Q: What surface of the target does this nanobody cover?

The target is a HalOD1 output domain-containing protein from Haloarculaceae: MEHPKTLATSAEFVESVSPLEFDTESESFRATYHSGHDSTSLAVIAVVATALDREPQNLTPLQSVIEVDALDILMGSSTGPSNCDRISFAYHGFELTVTNEGVIKATSSRE

The starting nanobody is: EVQLVESGGGVVQPGGSLRLSCVASRIPLSDYIMAWYRQTPGNQRDWLATIIRSGTTYYADSVKGRFTVSRDNAKNTVYLQMNSLRPEDTALYYCRDYLGDYWGQGTLVTVSS

Predicted complex (target, then binder):
């Protein structure tokens, strides 16, 4: 049914995002992606869209809550003097944590 | 105010089964990430299972294969089917909105011979 949109975005979406898992120790959703090749901001969107079962375009724009270019630069550098091991921010009721090793965790930001 | 009411607890012998229910007023549970927890005296609540809006389910290793979470949107109810119950499953069982703050009173499950 969603022919034009699906065709336009399927190859450009984040190919390396793993299936969404739930981690028992942190009680959080977890996925991995290839941070050296794929956009961190798009991977975050993919994780949240899957957890909420919403199309990415129906989410609050990520750029309204964080500087997406900065996020992509800080987490996507595979070489260079990055001192950012991880970054955390609130989005859609989750507390998102992204590591420089390509791990995205989303947990309840409440409690 | 949103209220979640757990029911279906009781006393059962090891190896038995129970089905717990979680019913909400004022909100459609189908719009939420719902989770089941349990608590024994003197301990923190332990996560057991989560069901997201698409119907995908996740389980703690301790209950995987024995417990099944499901949703009936027509009855605005989330269920926890518990099979092959063991004495260590004895606890007070809670459901909640994963992203919310509300905890109900829970429903007591006792597994004893």
């Amino acid at each position: 049914m969603e022919h034009p949109k699906t065709l336009a975005t399927s190859a450009e979406f984040v190919e390396s995002v793993s299936p969404l898992e739930f981690d028992t120790e942190s009680e959080s959703f977890r996925a991995t992606y290839h941070s050296g090749h794929d956009s961190t901001s798009l991977a975050v969107i993919a994780v949240v869209a899957t957890a909420l079962d919403r199309e990415p375009q129906n989410l609050t724009p990520l750029q309204s809550v964080i500087e997406v270019d900065a996020l992509d630069i800080l987490m996507g550098s595979s070489t260079g003097p990055s001192n950012c091991d991880r970054i955390s921010f609130a989005y859609h009721g989750f507390e998102l944590t992204v590591t420089n090793e390509g791990v995205i965790k989303a947990t309840s930001s409440r409690e | 105010e949103v209220q979640l009411v757990e029911s279906g607890g009781g006393v059962v012998q090891p190896g038995g089964s129970l089905r717990l229910s979680c019913v909400a007023s004022r909100i459609p549970l189908s719009d939420y990430i719902m989770a089941w927890y349990r608590q024994t005296p003197g301990n923190q609540r332990d996560w057991l299972a989560t069901i997201i809006r698409s119907g995908t389910t996740y389980y703690a290793d301790s209950v995987k294969g024995r417990f099944t979470v499901s949703r009936d949107n027509a009855k605005n109810t989330v269920y926890l089917q518990m099979n092959s119950l063991r004495p260590e499953d004895t606890a007070l069982y809670y459901c909640r909105d994963y992203l919310g703050d509300y905890w109900g009173q829970g429903t007591l499950v006792t597994v004893s011979s």

A: It covers a patch of strands rich in phenylalanine, bordered by a helix end and loops carrying charged residues. All structures and binding outcomes here are computed rather than measured. Numbering runs sequentially along each chain, not by an antibody scheme. Each mutant is made from the baseline, the best design so far, and only improvements are carried forward.

Q: Is I52Y, in CDR2, bad news for binding?

A: Yes, predicted binding is far worse. The binder's Ile52 rests against target Phe29, and with tyrosine there is no reliable bound arrangement. The larger ring may not fit.

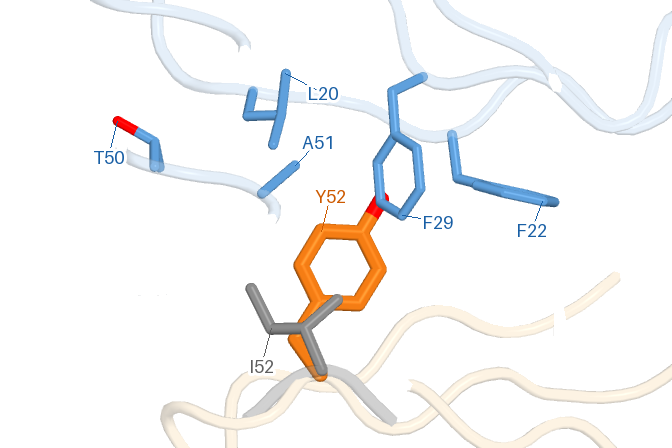
I52Y is overlaid on the earlier pose, with the old side chain gray, the new one orange, and target residues including Phe29 and Ala51 blue. Each close-up shows one of several predicted models, with close polar atoms joined by dashes; some don't hold up in repeat predictions, and the text doesn't count them.

Q: Do S54H and L99V together improve complementarity?

A: No, modelled binding worsens greatly. Ser54 in CDR2 touches target Asp53, while Leu99 in CDR3 meets target Phe94 and Ser108. The mutant cannot be placed with confidence, and neither substitution can be blamed alone.

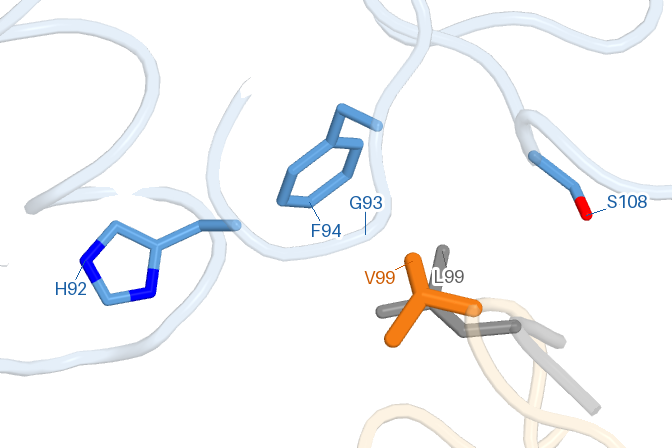
L99V is shown near target His92, Gly93, Phe94 and Ser108.

Q: Is the binder worse than the baseline after Y98K and G100H in CDR3?

A: Yes, it is predicted to bind far worse, with no dependable pose. Tyr98 lies against target Phe22, Phe29, Thr107 and Ser108, whereas Gly100 only grazes target Arg110. Losing the ring is a plausible cause, though histidine may contribute.

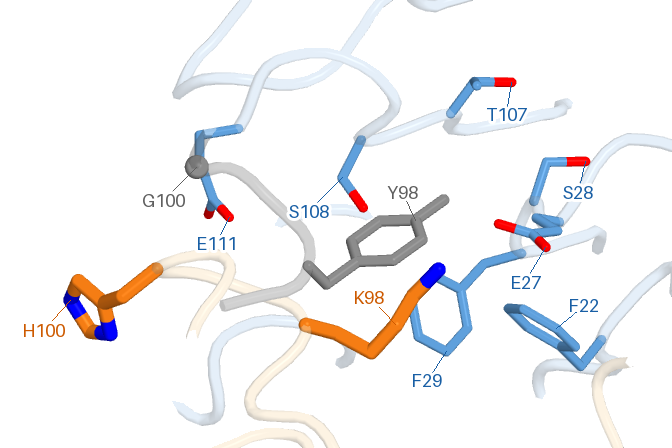
Y98K and G100H appear with target Phe22, Glu27, Phe29 and Ser108.

Q: What does I33N, in CDR1, do to the interaction?

A: It loosens the predicted interaction sharply. Ile33 sits against target Phe29 and Phe94, and the mutant has no convincing placement. A polar amide probably suits these nonpolar rings poorly.

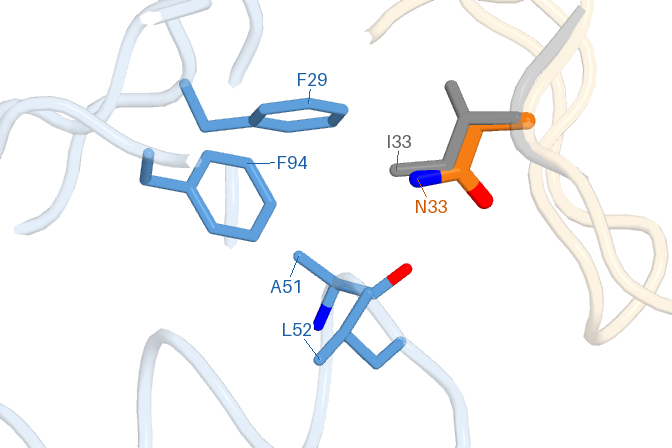
I33N is overlaid on the earlier pose beside target Phe29, Leu52 and Phe94.

Q: Does I52M spell trouble for binding?

A: Yes, expected binding is worse. Methionine keeps the contact with target Phe29 and also reaches target Ala51, so lost contacts do not explain it. Holding a flexible side chain still may carry a cost.

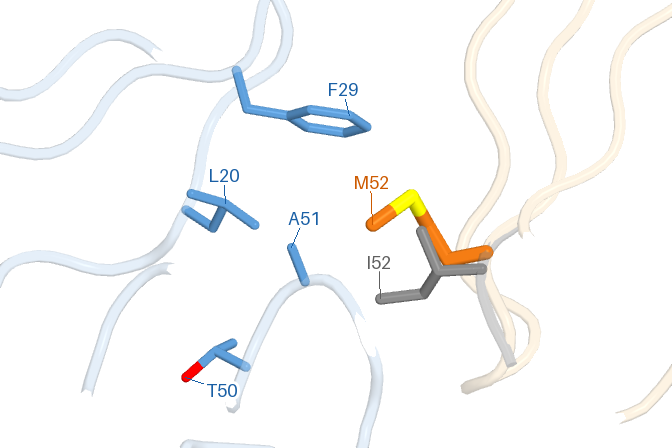
I52M is shown with target Leu20, Phe29, Thr50 and Ala51.

Q: Do R53I and Y98V make a better match to the target?

A: No, computed binding is far worse, and the pose is uncertain. In the baseline, Arg53 in CDR2 hydrogen-bonds to the backbone of target Leu52 and touches target Asp53. Valine probably cannot span the surface that Tyr98 covers, but this pair does not separate the two effects.

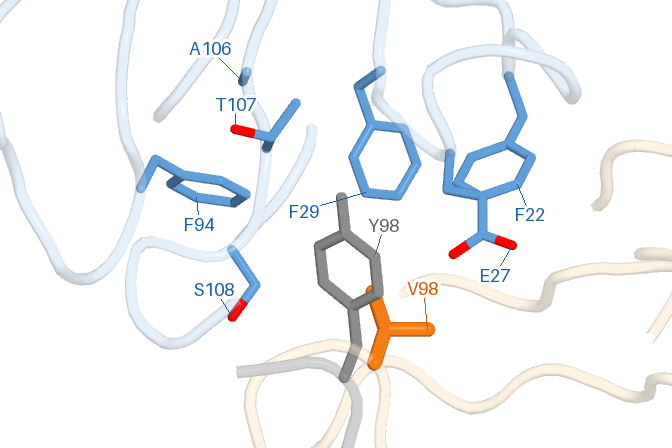
Y98V is shown near target Phe22, Phe29, Phe94 and Ser108.

Q: Is the nanobody a poorer binder after Y59T?

A: No, it is predicted to bind about the same. Neither tyrosine nor threonine at this CDR2 position makes lasting contact with the target, which likely explains the tolerance. Tyr59 stays.

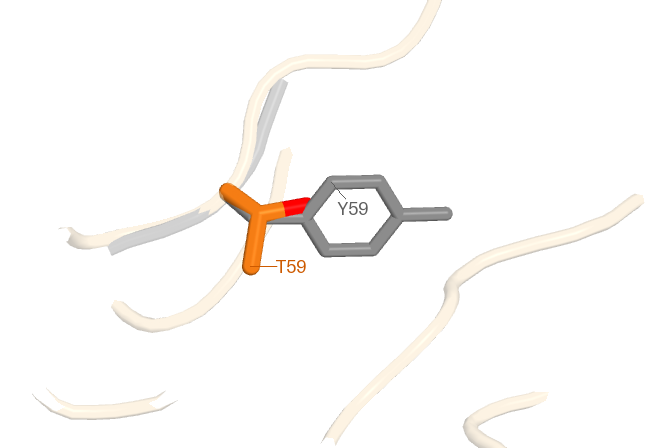
Y59T is shown with no target residue close enough to draw.

Q: Say what I52V does to the interaction.

A: It loosens the modelled interaction. Valine still touches target Phe29, but the binder's Ser54 loses target Asp53, and its Tyr58 loses a hydrogen bond to the backbone of target Leu20. The shorter side chain may let CDR2 shift.

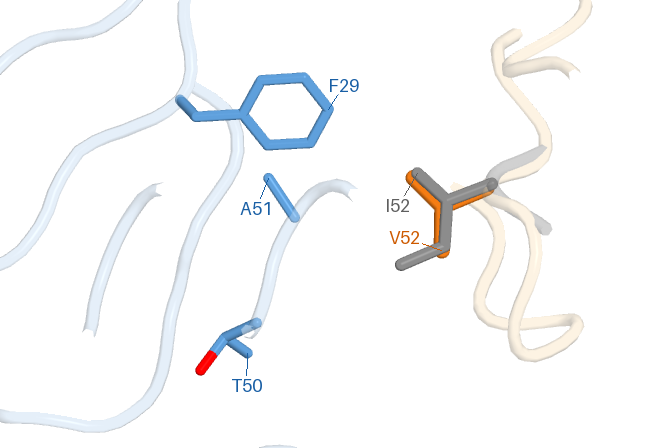
I52V appears beside target Phe29, Thr50 and Ala51.

Q: Is I52L bad news?

A: It is neither good nor bad, as predicted binding is about level. Leucine keeps isoleucine's size, nonpolar character and contact with target Phe29, which seems sufficient. The baseline keeps Ile52.

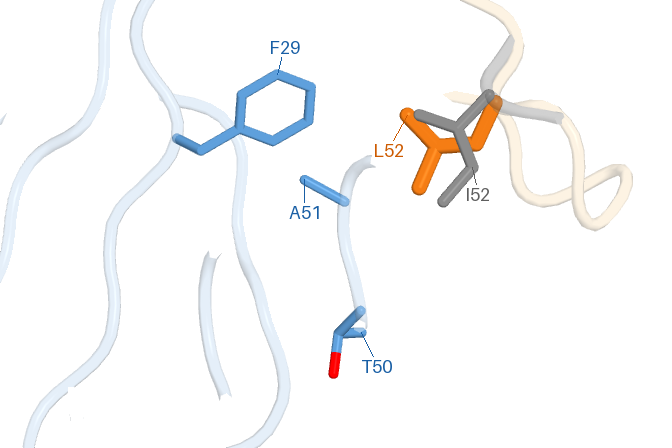
I52L appears beside target Phe29, Thr50 and Ala51.

Q: Do R53Y and Y98T improve the fit?

A: No, expected binding falls steeply, and no trustworthy complex emerges. Arginine's hydrogen bond to target Leu52 and tyrosine's packing against target Phe22 and Phe29 are both at stake, so either substitution could be responsible.

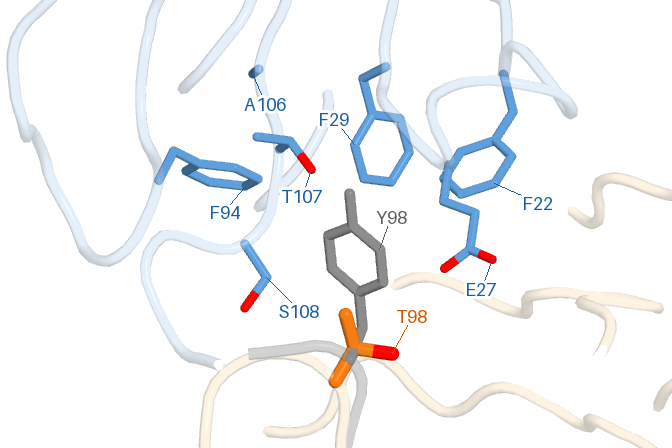
Y98T is overlaid on the earlier pose near target Phe22, Phe29 and Phe94.

Q: Is the binder worse than the baseline with R53Y alone?

A: Yes, it is predicted to bind far worse, even with Tyr98 intact. Arginine lies against target Leu52 and Asp53, while the mutant has no well-defined placement. A broad, rigid ring may be awkward at this helix end.

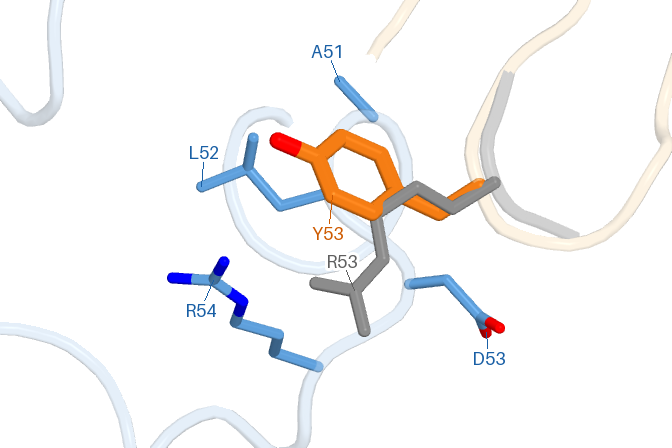
R53Y is shown with target Ala51, Leu52, Asp53 and Arg54.

Q: What does L99F do to the interaction?

A: It tightens the predicted interaction, and this mutant becomes the baseline. Phenylalanine keeps leucine's contacts with target Phe94 and Ser108 and adds target Leu52, Gly93 and Arg110, probably filling the space better. Elsewhere, the binder's Arg45 gains a salt bridge to target Glu27, and its Thr50 meets target Phe22. Its Tyr98 reaches target Phe94, though its backbone gives up a hydrogen bond to target Ser108.

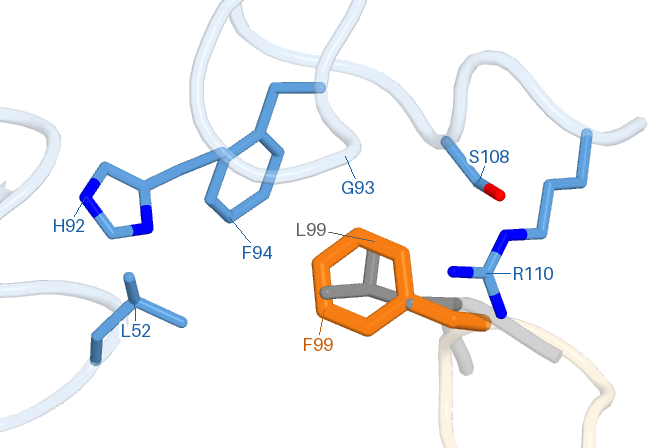
L99F is shown among target Leu52, Gly93, Phe94, Ser108 and Arg110.

Q: Does Y98K hurt binding on this baseline?

A: Yes, computed binding is far worse, with no credible pose. Tyr98 contacts target Phe22, Phe29 and Phe94 here, and replacing it alone is enough to do the damage. Lysine presumably puts a charge where a flat, largely nonpolar surface is needed.

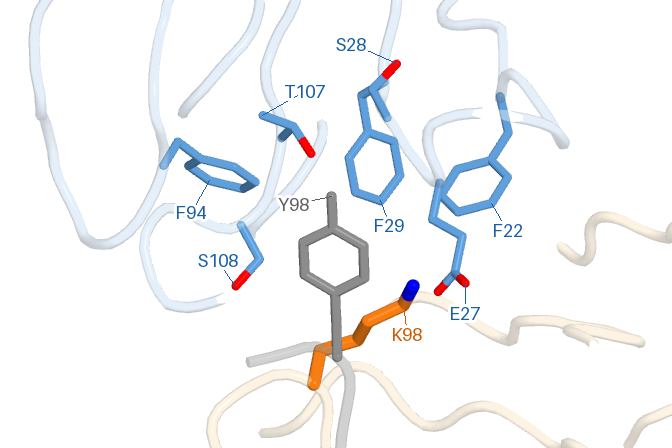
Y98K is overlaid on the earlier pose beside target Phe22, Glu27, Phe29 and Phe94.

Q: Does S54Y improve complementarity?

A: No, predicted binding worsens greatly. Serine sits against target Asp53, whereas tyrosine hardly brushes it despite being larger. This part of CDR2 may need a small residue to lie close.

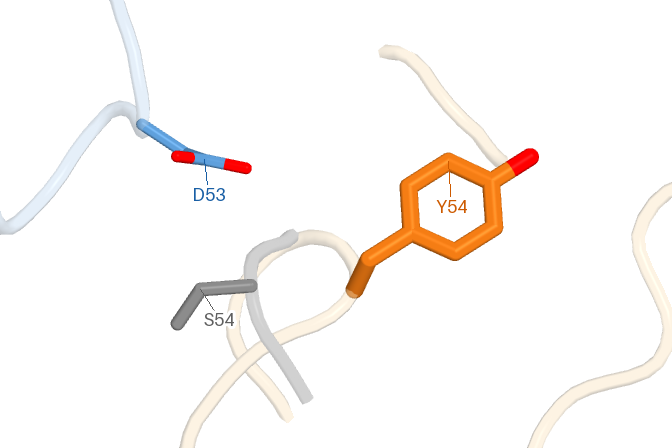
S54Y is shown next to target Asp53.

Q: Is the binder worse after R53I and Y98F?

A: No, it is predicted to bind better, and both substitutions join the baseline. Ile53 packs against target Leu52 and Asp53, where arginine makes hydrogen bonds to their backbone. Phe98 lacks tyrosine's hydrogen bonds to the backbone of target Glu27 and Ser108, but still lies against target Phe22, Phe29 and Phe94. Packing appears to matter more than these bonds, although neither substitution can take the credit alone.

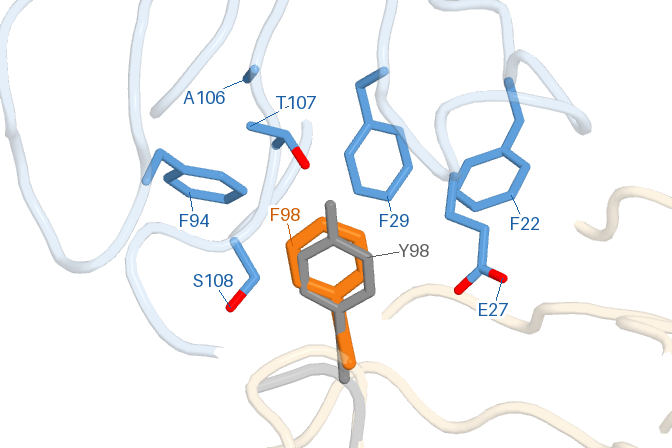
Y98F is shown with target Phe22, Glu27, Phe29, Phe94 and Ser108.

Q: Say what I52L and F98W do together.

A: Nothing notable happens, and the modelled interaction holds. Leucine retains the contact with target Phe29, while tryptophan keeps the ring contacts and adds a hydrogen bond to the backbone of target Glu27. The backbone of the binder's Phe99 also bonds to target Ser108, and its Asp101 packs against target Arg110. These additions bring no clear gain, so neither substitution is kept.

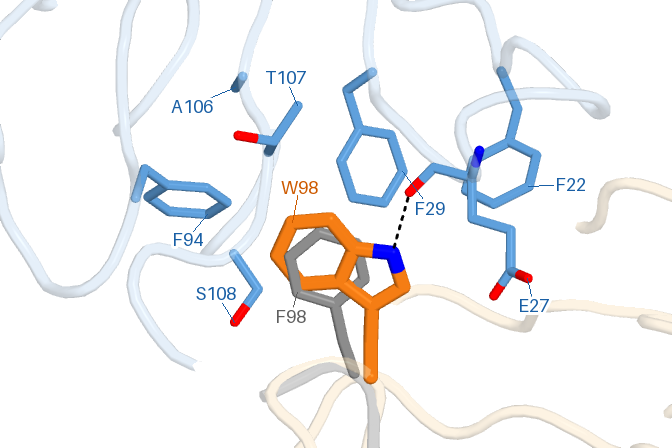
F98W is shown with target Phe22, Glu27, Phe29 and Phe94.

Q: Is F99N bad news for binding?

A: Yes, predicted binding is far worse. Asparagine still touches target Phe94 but loses target Gly93 and Ser108, and the salt bridge from the binder's Arg45 to target Glu27 disappears. New contacts from Ile33 to target Phe94 and from Phe98 to target Glu27 do not compensate. The small amide probably leaves the space underfilled.

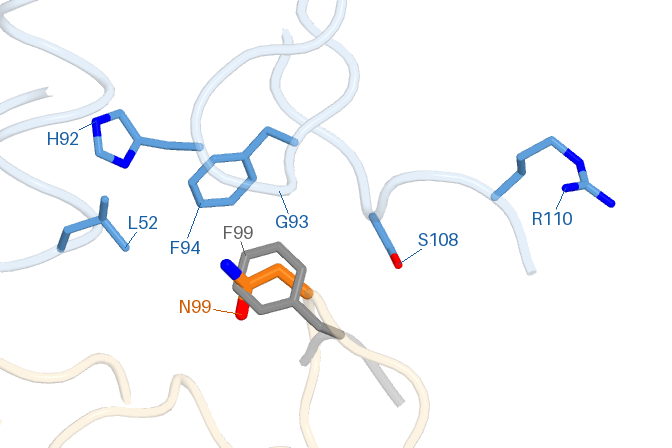
F99N is shown near target Gly93, Phe94 and Ser108.

Q: Which design is best overall?

A: It is the one carrying R53I, Y98F and L99F: EVQLVESGGGVVQPGGSLRLSCVASRIPLSDYIMAWYRQTPGNQRDWLATIIISGTTYYADSVKGRFTVSRDNAKNTVYLQMNSLRPEDTALYYCRDFFGDYWGQGTLVTVSS

It is predicted to bind far better than the starting nanobody, with moderate confidence in the modelled interface.

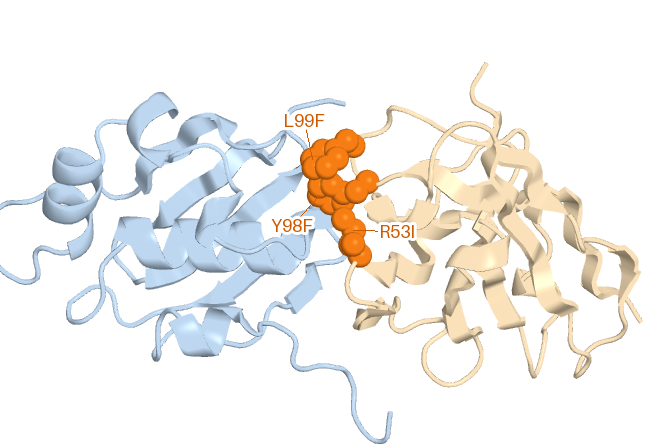
The final complex shows the target in pale blue and the binder in pale orange, with the side chains changed by R53I, Y98F and L99F as orange spheres.

Q: What does this target want from a binder?

A: The predictions favor neighboring aromatic residues in CDR3 over target Phe22, Phe29 and Phe94. Binder position 98 accommodates phenylalanine, tyrosine or tryptophan, and position 99 does better with phenylalanine than with leucine. Around them, the predictions favor nonpolar Ile33, isoleucine or leucine at 52, Ile53 when paired with Phe98, and a small serine at 54.

In the best design, the binder's Trp47 and Tyr58 also cover target Phe22, its Tyr37 and Arg45 make polar contacts with target Glu27, and its Asp101 pairs with target Arg110, though no mutant tests these positions.

The predictions argue against tyrosine at binder positions 52, 53 or 54, methionine or valine at 52, asparagine at 33 or 99, and giving up the ring at 98.